A phenylalanine on a helix, with alanines and leucines around it and charged residues nearby, marked the binding site on this target, a response regulator from Mycobacteriaceae. The binder was a nanobody, numbered here sequentially along its chain. All structures and binding outcomes below came from computational prediction, and none was measured.

Target sequence: MPNTIVIFEDDAFLLDAYQLKLSSNNEWNAITFSDGESAVARIKDAQPDVVVLDLLMPKKSGIEILREMQADPQTKSIPVIVATNLGQRDIVNEALALGAKDYFIKSETKISEILQAAKKYL

Starting nanobody: EVQLVESGGGLVQAGGFLRLSCELRGSVLSYGAMAWFRQAPGKEREFVAGMSVGPKYAEFVKGRFTISRDNAKSTVYLQMSSLKPEDTAIYFCARSDDVDADYYEEEFDYWGRGTQVTVSS

The two are predicted to dock like this:
């Protein structure tokens, strides 16, 4: 069974690009969400091996999602990689303090680099 | 079949502006990268600006040009401002099927016919 990656990203272009990259080699079972609504419940249902998370999304921010994941024993151990265009030092530090494993500025980072980083935590 | 349809070129005075358009037909913008290259007479074709996840610009642009996209229209735009006579060239839209392209000319498999930009002094 391939590993499961969950991606939270509200930009349709990026979601399509992730799906195309992920489908090309059968390494991943990819599940995507375009907003933060019910994120912890969605994560529990998906049972992912890794989560890629944008911080700026409709309905619930990625910081709120990180906080909720850390507070829930069923999700706190799931590796989270942040991929977002928010780059302020205090925001980066907050995400890392909430348990994010890596932090990428998505407009400056290749999708392949983000996906390769996700493999580090399998 | 993948096709690139450029428009928006023309003659403009120095200091002026133009907006170039490139419509992608036969594919989806998110399946790859789009770029503008240019070629002045007697010179090699050179990268100007690219768009995939985010924008990228050649050094000589120095904030004068902005690339953007409209996913619903399958189109990328190059907004060119503060135009100089040195910007006179044929501008080509190009497409790579790799969203992670590094914007070297050889990574682009599909090319438009080009649109002429002429900047008079």
């Amino acid at each position: 069974m391939p590993n499961t990656i969950v991606i939270f990203e509200d930009d349709a272009f990026l979601l399509d690009a992730y799906q195309l990259k992920l489908s090309s080699n059968n390494e991943w079972n990819a599940i995507t969400f375009s907003d933060g609504e019910s994120a912890v419940a969605r994560i529990k249902d998906a049972q992912p091996d890794v989560v890629v998370l944008d911080l700026l999304m409709p309905k619930k921010s990625g910081i709120e999602i990180l906080r909720e994941m850390q507070a829930d024993p069923q999700t706190k151990s799931i590796p989270v990689i942040v991929a977002t265009n928010l780059g302020q030092r205090d925001i980066v530090n907050e995400a890392l303090a909430l348990g994010a494993k890596d932090y990428f500025i998505k407009s400056e980072t290749k999708i392949s680099e983000i996906l390769q980083a996700a493999k580090k935590y399998l | 079949e993948v096709q690139l349809v450029e428009s928006g070129g023309g003659l403009v005075q120095a200091g002026g502006f133009l907006r170039l358009s490139c419509e992608l037909r036969g594919s989806v913008l998110s399946y790859g990268a789009m770029a503008w290259f240019r070629q002045a007479p007697g010179k090699e074709r050179e990268f100007v600006a690219g768009m995939s996840v985010g924008p990228k610009y050649a050094e000589f642009v120095k904030g004068r040009f902005t690339i953007s996209r409209d996913n619903a229209k399958s189109t990328v735009y190059l907004q060119m401002s503060s135009l100089k006579p040195e910007d006179t060239a044929i501008y080509f839209c190009a497409r790579s099927d790799d969203v992670d392209a590094d914007y070297y000319e050889e990574e682009f498999d599909y090319w438009g016919r080009g649109t002429q930009v002429t900047v008079s002094s």

That phenylalanine, the target's Phe13, initially met the binder's Leu29 and Ser30 in CDR1, Arg69 in the framework and Val99 in CDR3. Nearby, the binder's Asp98, Asp100 and Asp102 faced the target's Lys21 and Lys110. Each trial made one replacement in the parent, meaning the best design up to that point.

Should p.Asp102Tyr be made, the first trial predicted, recognition of the target would deteriorate sharply. The CDR3 aspartate had formed a salt bridge with the target's Lys110, and with tyrosine no reliable binding arrangement emerged. Losing the negative charge was a likely cause.

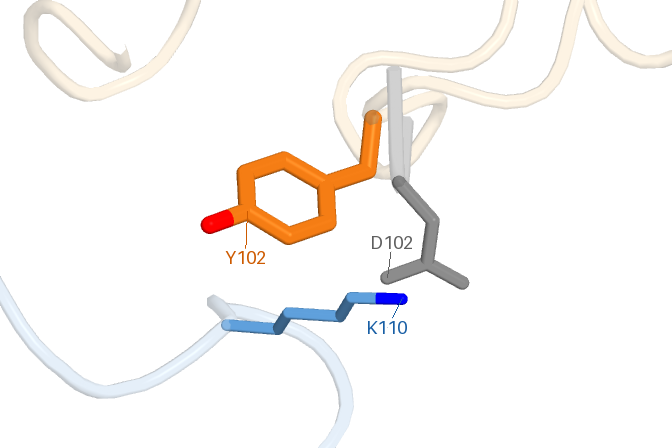
The site of p.Asp102Tyr near the target's Lys110, with the old side chain gray, the new one orange and target residues blue. Dashes in these pictures mark polar contacts in a single prediction; the text counts only contacts that most of the models share.

In CDR2, p.Gly54Trp had no appreciable effect on predicted binding, and the parent stayed. Glycine had only grazed the target's Ser107, whereas tryptophan lay against Lys106 and Ser107 and hydrogen-bonded to the Lys106 backbone. Contacts shifted elsewhere, with the binder's Leu29 and Val99 leaving Phe13, which may have cancelled the gain.

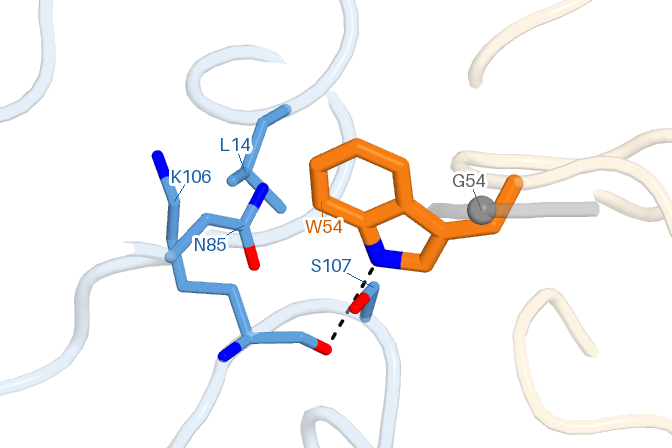
The site of p.Gly54Trp with the target's Leu14, Asn85, Lys106 and Ser107.

The computed outcome of p.Val99Thr for engagement of the target was a large loss. Valine in CDR3 had rested against the target's Phe13 and Ala17, and the variant could not be placed with confidence. Threonine is nearly the same shape, so its hydroxyl was probably unwelcome on this nonpolar patch.

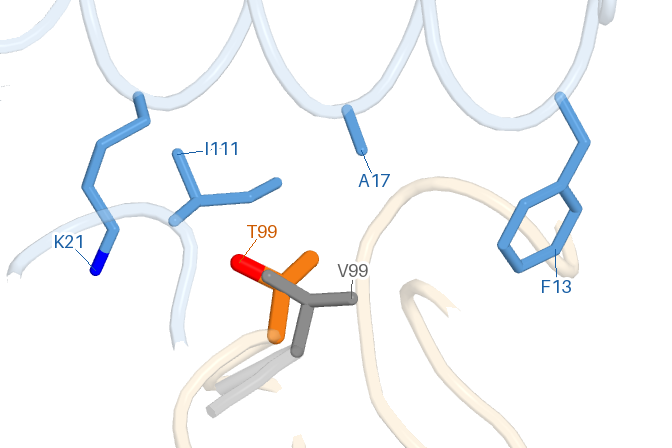
The site of p.Val99Thr with the target's Phe13, Ala17, Lys21 and Ile111.

The p.Asp102Trp substitution greatly reduced predicted affinity and left no dependable model of the complex. Like tyrosine, tryptophan apparently could not stand in for a carboxylate paired with the target's Lys110.

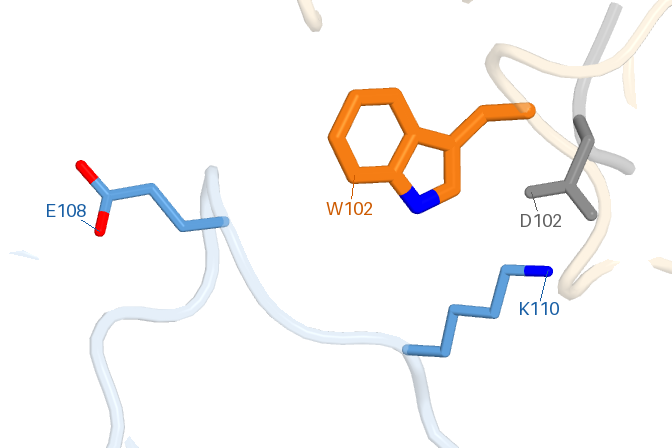
The site of p.Asp102Trp with the target's Glu108 and Lys110.

Against the target, the p.Ser30Leu variant was predicted to perform far worse than the parent. Serine in CDR1 had touched the target's Phe13 and hydrogen-bonded to Asp16, but with leucine the binding geometry became uncertain. The larger side chain may have lacked room beside the helix.

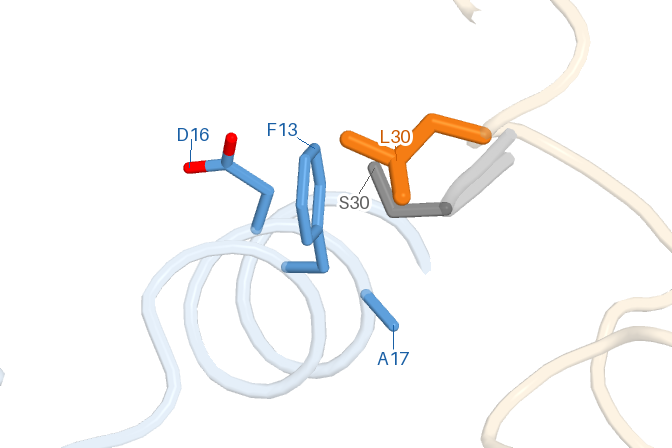
The site of p.Ser30Leu with the target's Phe13, Asp16 and Ala17.

Grafting p.Tyr31His onto the parent improved its modelled grip, and this variant became the new parent. Histidine kept tyrosine's contact with the target's Leu20 and added a hydrogen bond to Asp16. A compact, polar ring seemed to suit this boundary between nonpolar and acidic surface, even though the binder's Leu29 drew back from Phe13, and Val99 from both Phe13 and Ala17.

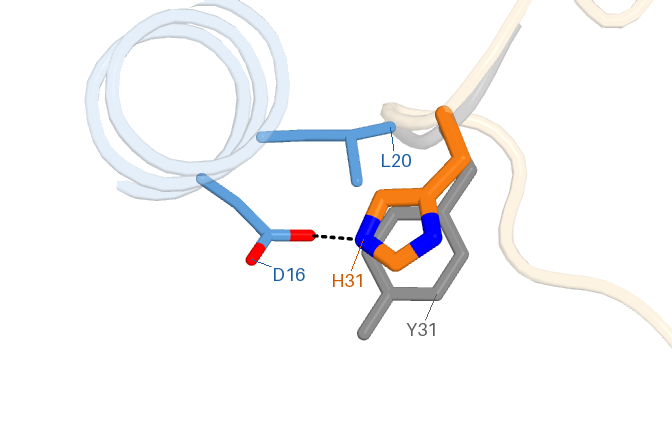
The site of p.Tyr31His with the target's Asp16 and Leu20.

With p.Gly54Pro, recognition of the target was expected to deteriorate markedly. Where glycine had skimmed the target's Ser107, proline pressed against both Asn85 and Ser107. The binder's Val53 traded Ile111 for Asp11, and Arg69 gained a salt bridge to Asp11. These contacts did not explain the loss, though proline's rigid backbone may have distorted CDR2.

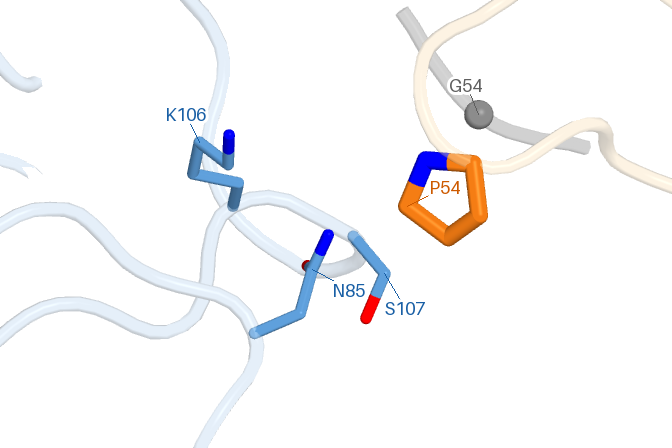
The site of p.Gly54Pro with the target's Asn85, Lys106 and Ser107.

In CDR1, p.Leu29Phe left predicted binding about the same and was not carried forward. Leucine by then only brushed the target's Phe13, while phenylalanine settled against it. The binder's Asn71 and Val99 also reached Phe13, and Arg69 paired with Asp11, yet the richer interface brought no clear benefit.

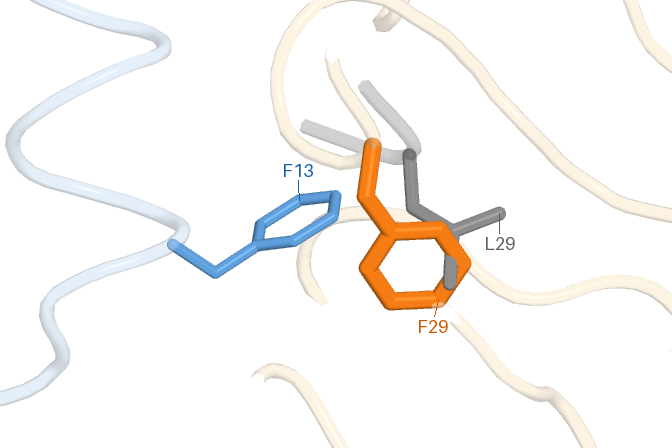
The site of p.Leu29Phe with the target's Phe13.

For modelled engagement, the outcome of p.Asp100Trp was a severe loss. This CDR3 aspartate had formed a salt bridge with the target's Lys21, nestled against Lys110 and Ile111, and hydrogen-bonded to Ser112 and the backbone of Ile111 and Ser112. Bulky, uncharged tryptophan presumably could not reproduce that network, and no credible complex was found.

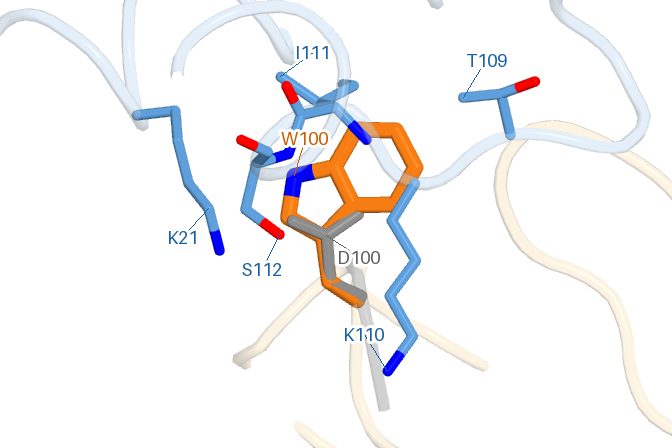
The p.Asp100Trp variant laid onto the parent's pose, with the target's Lys21, Thr109, Lys110, Ile111 and Ser112.

The p.Leu29Pro substitution sharply lowered computed affinity. Leucine's contact with the target's Phe13 had been slight, yet the proline variant had no well-defined placement. Proline may have bent CDR1 or removed bulk that the loop needed.

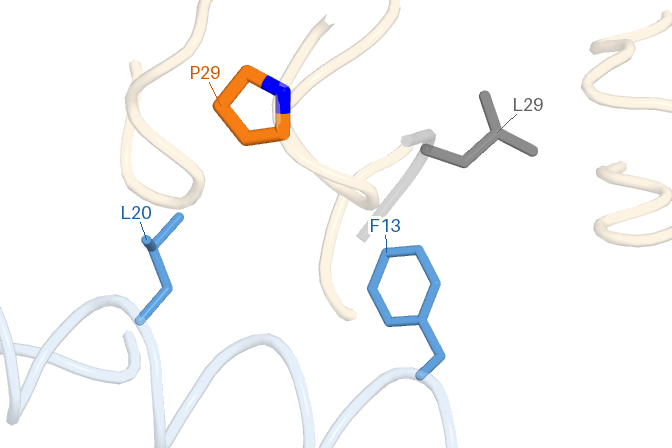
The p.Leu29Pro variant laid onto the parent's pose, with the target's Phe13 and Leu20.

The p.Leu29Ala variant also performed far worse than the parent in the prediction, again without a trustworthy complex. Alanine lacks proline's backbone constraint, and phenylalanine had been tolerated, so the position seemed to need a large hydrophobic side chain. Its role may have been to support the loop as much as to touch the target's Phe13.

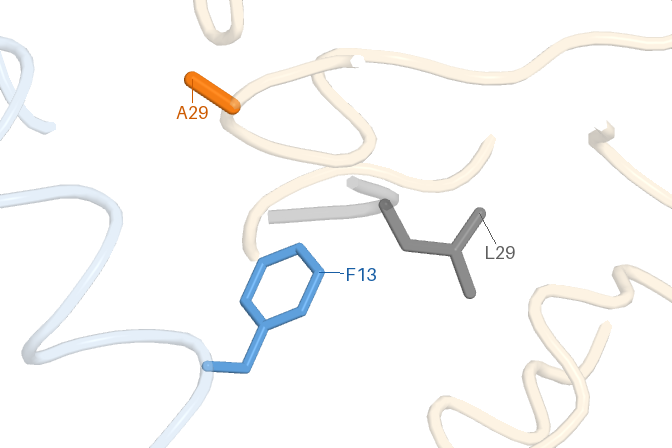
The p.Leu29Ala variant laid onto the parent's pose, with the target's Phe13.

Introducing p.Ser30Gly greatly tightened the predicted grip, and the variant became the parent. Serine had lain against the target's Phe13 and Asp16 and hydrogen-bonded to the latter, while glycine made only glancing contact with these and Ala17. Its neighbors gained instead, as the binder's Val28 and His31 closed onto Asp16 and Leu29 returned to Phe13. Together with the leucine result, this suggested that a snug fit of CDR1 was worth more than serine's hydrogen bond.

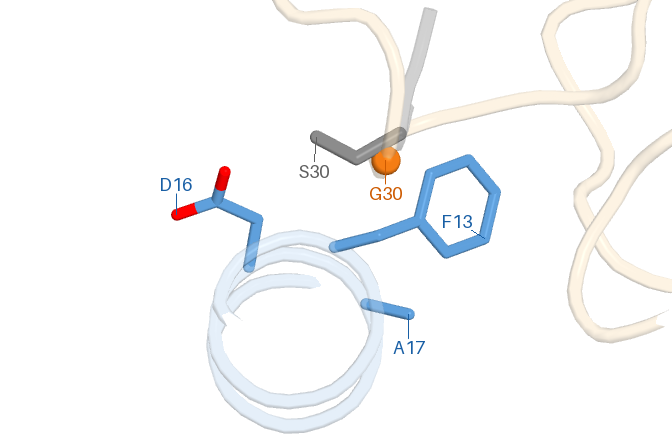
The site of p.Ser30Gly with the target's Phe13, Asp16 and Ala17.

Should p.Gly54Arg be made, the model indicated, recognition would fall steeply. Glycine's light touch on the target's Ser107 gave way to an unresolved binding mode. Size alone was an unlikely cause, since tryptophan had been accommodated, but a positive charge near the target's Lys106 and Lys110 may have been repelled.

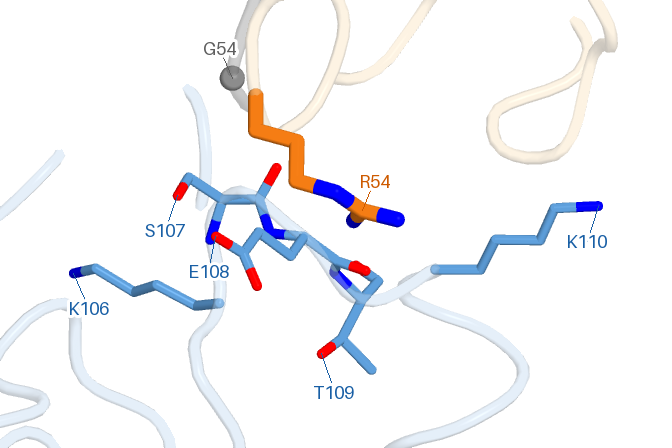
The p.Gly54Arg variant laid onto the parent's pose, with the target's Lys106, Ser107, Glu108, Thr109 and Lys110.

Back in CDR3, p.Asp102Ile weakened predicted binding. The salt bridge to the target's Lys110 dwindled to a faint contact. The loss was milder than with the aromatic residues, though those had been tried on an earlier parent, and all three results pointed to the value of the charge.

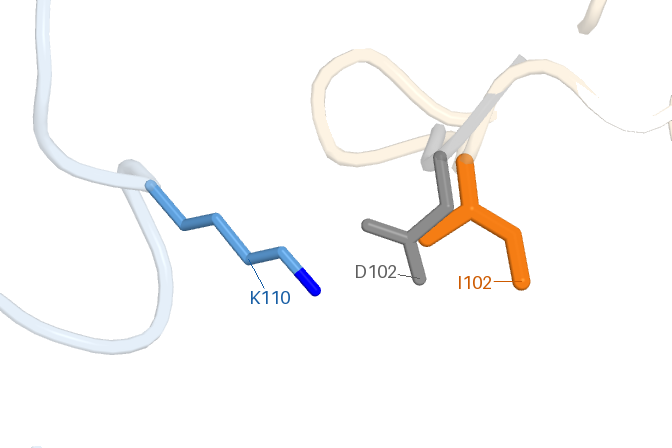
The site of p.Asp102Ile with the target's Lys110.

The computed outcome of p.Ser52Gly was essentially no change, so the parent was kept. Both residues at this CDR2 position only skirted the target's Phe13, and the binder's Asn71 lost its contact with Ala12. The serine hydroxyl appeared to contribute little.

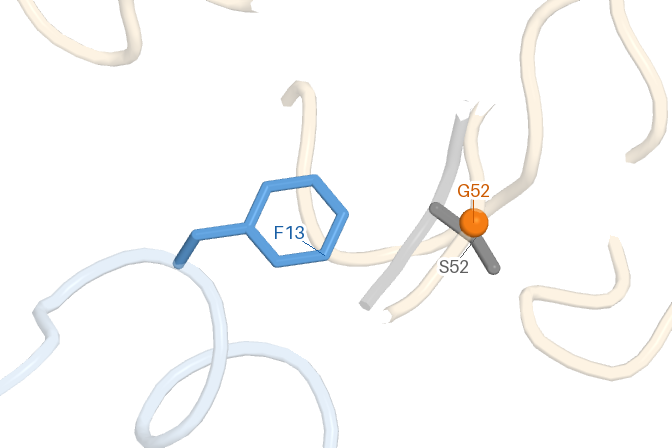
The site of p.Ser52Gly with the target's Phe13.

The p.Ser52Ile substitution strongly reduced expected affinity. Isoleucine added only a marginal contact with the target's Leu14 to the one with Phe13, which did not account for the drop. Since serine and glycine both served, branched bulk may have disturbed the loop.

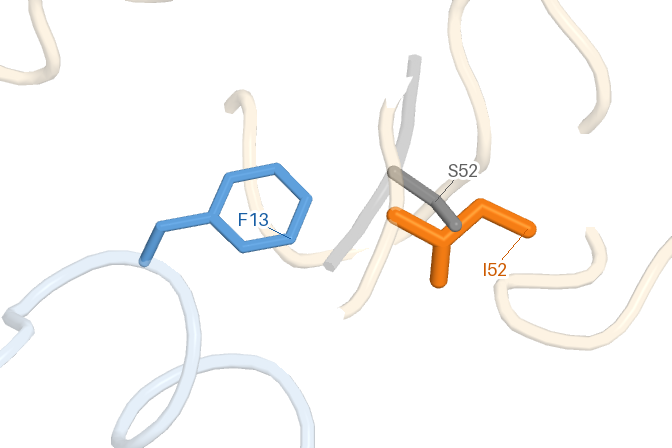
The site of p.Ser52Ile with the target's Phe13.

Against the target, the p.Val99Glu variant was predicted to fare far worse than the parent, with no convincing docked position. Valine by then sat among the target's Phe13, Ala17 and Ile111. Burying a charge there was probably costly, in keeping with the threonine result.

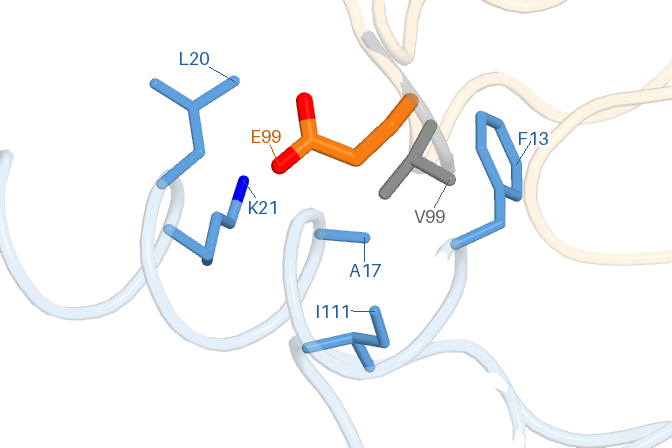
The site of p.Val99Glu with the target's Phe13, Ala17, Leu20, Lys21 and Ile111.

Grafting p.His31Lys onto the parent loosened its modelled grip drastically. Histidine had lain across the target's Asp16 and Leu20, and although lysine might have paired with Asp16, the prediction settled on no firm arrangement. Tyrosine and histidine both offered a flat ring, which may have mattered more than complementary charge.

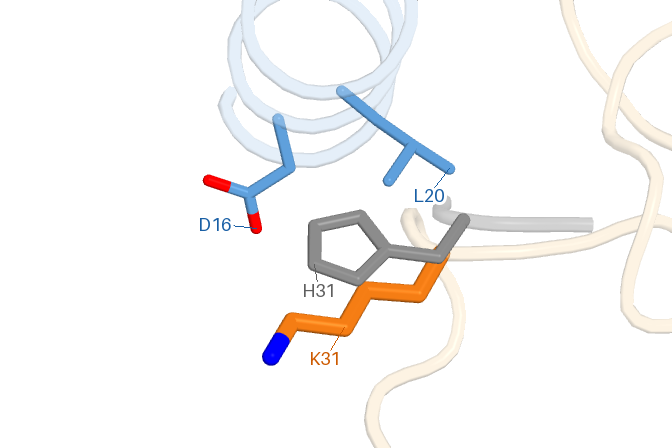
The p.His31Lys variant laid onto the parent's pose, with the target's Asp16 and Leu20.

The best design therefore carried p.Tyr31His and p.Ser30Gly. It was predicted to bind far better than the starting nanobody, with a confidently modelled interface.

Final nanobody: EVQLVESGGGLVQAGGFLRLSCELRGSVLGHGAMAWFRQAPGKEREFVAGMSVGPKYAEFVKGRFTISRDNAKSTVYLQMSSLKPEDTAIYFCARSDDVDADYYEEEFDYWGRGTQVTVSS

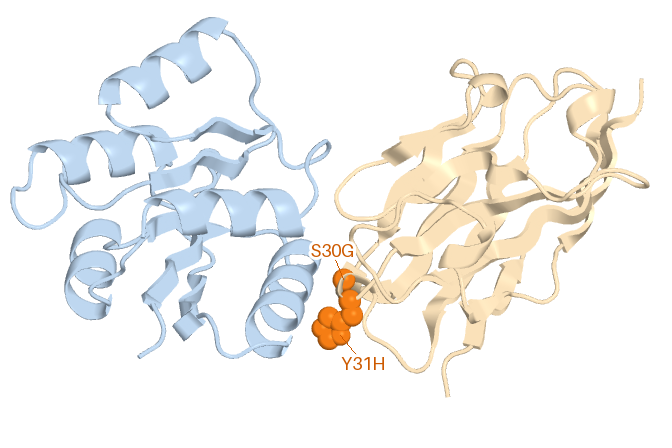
The whole final complex, with the target pale blue, the binder pale orange and the side chains that differ from the start as orange spheres.

The predictions favored a binder that fitted closely around the target's Phe13 and answered its lysines with acids. In CDR1, that meant a large hydrophobic residue at 29, glycine at 30 and a ring at 31, with histidine preferred over tyrosine against the target's Asp16 and Leu20. In CDR3, it meant nonpolar Val99 against Phe13, Ala17 and Ile111, Asp100 linking Lys21 with the Ile111 and Ser112 backbone, and Asp102 paired with Lys110. The binder's Val28, Val53, Arg69, Asn71 and Asp98 completed the modelled interface but were never varied.

The predictions disfavored bulk at binder positions 30 and 52, alanine or proline at 29, lysine at 31, proline or arginine at 54, polarity at 99, and giving up the aspartate at 100 or 102. Extra contacts alone were no guarantee of better predicted binding, and the largest gain came from removing a side chain.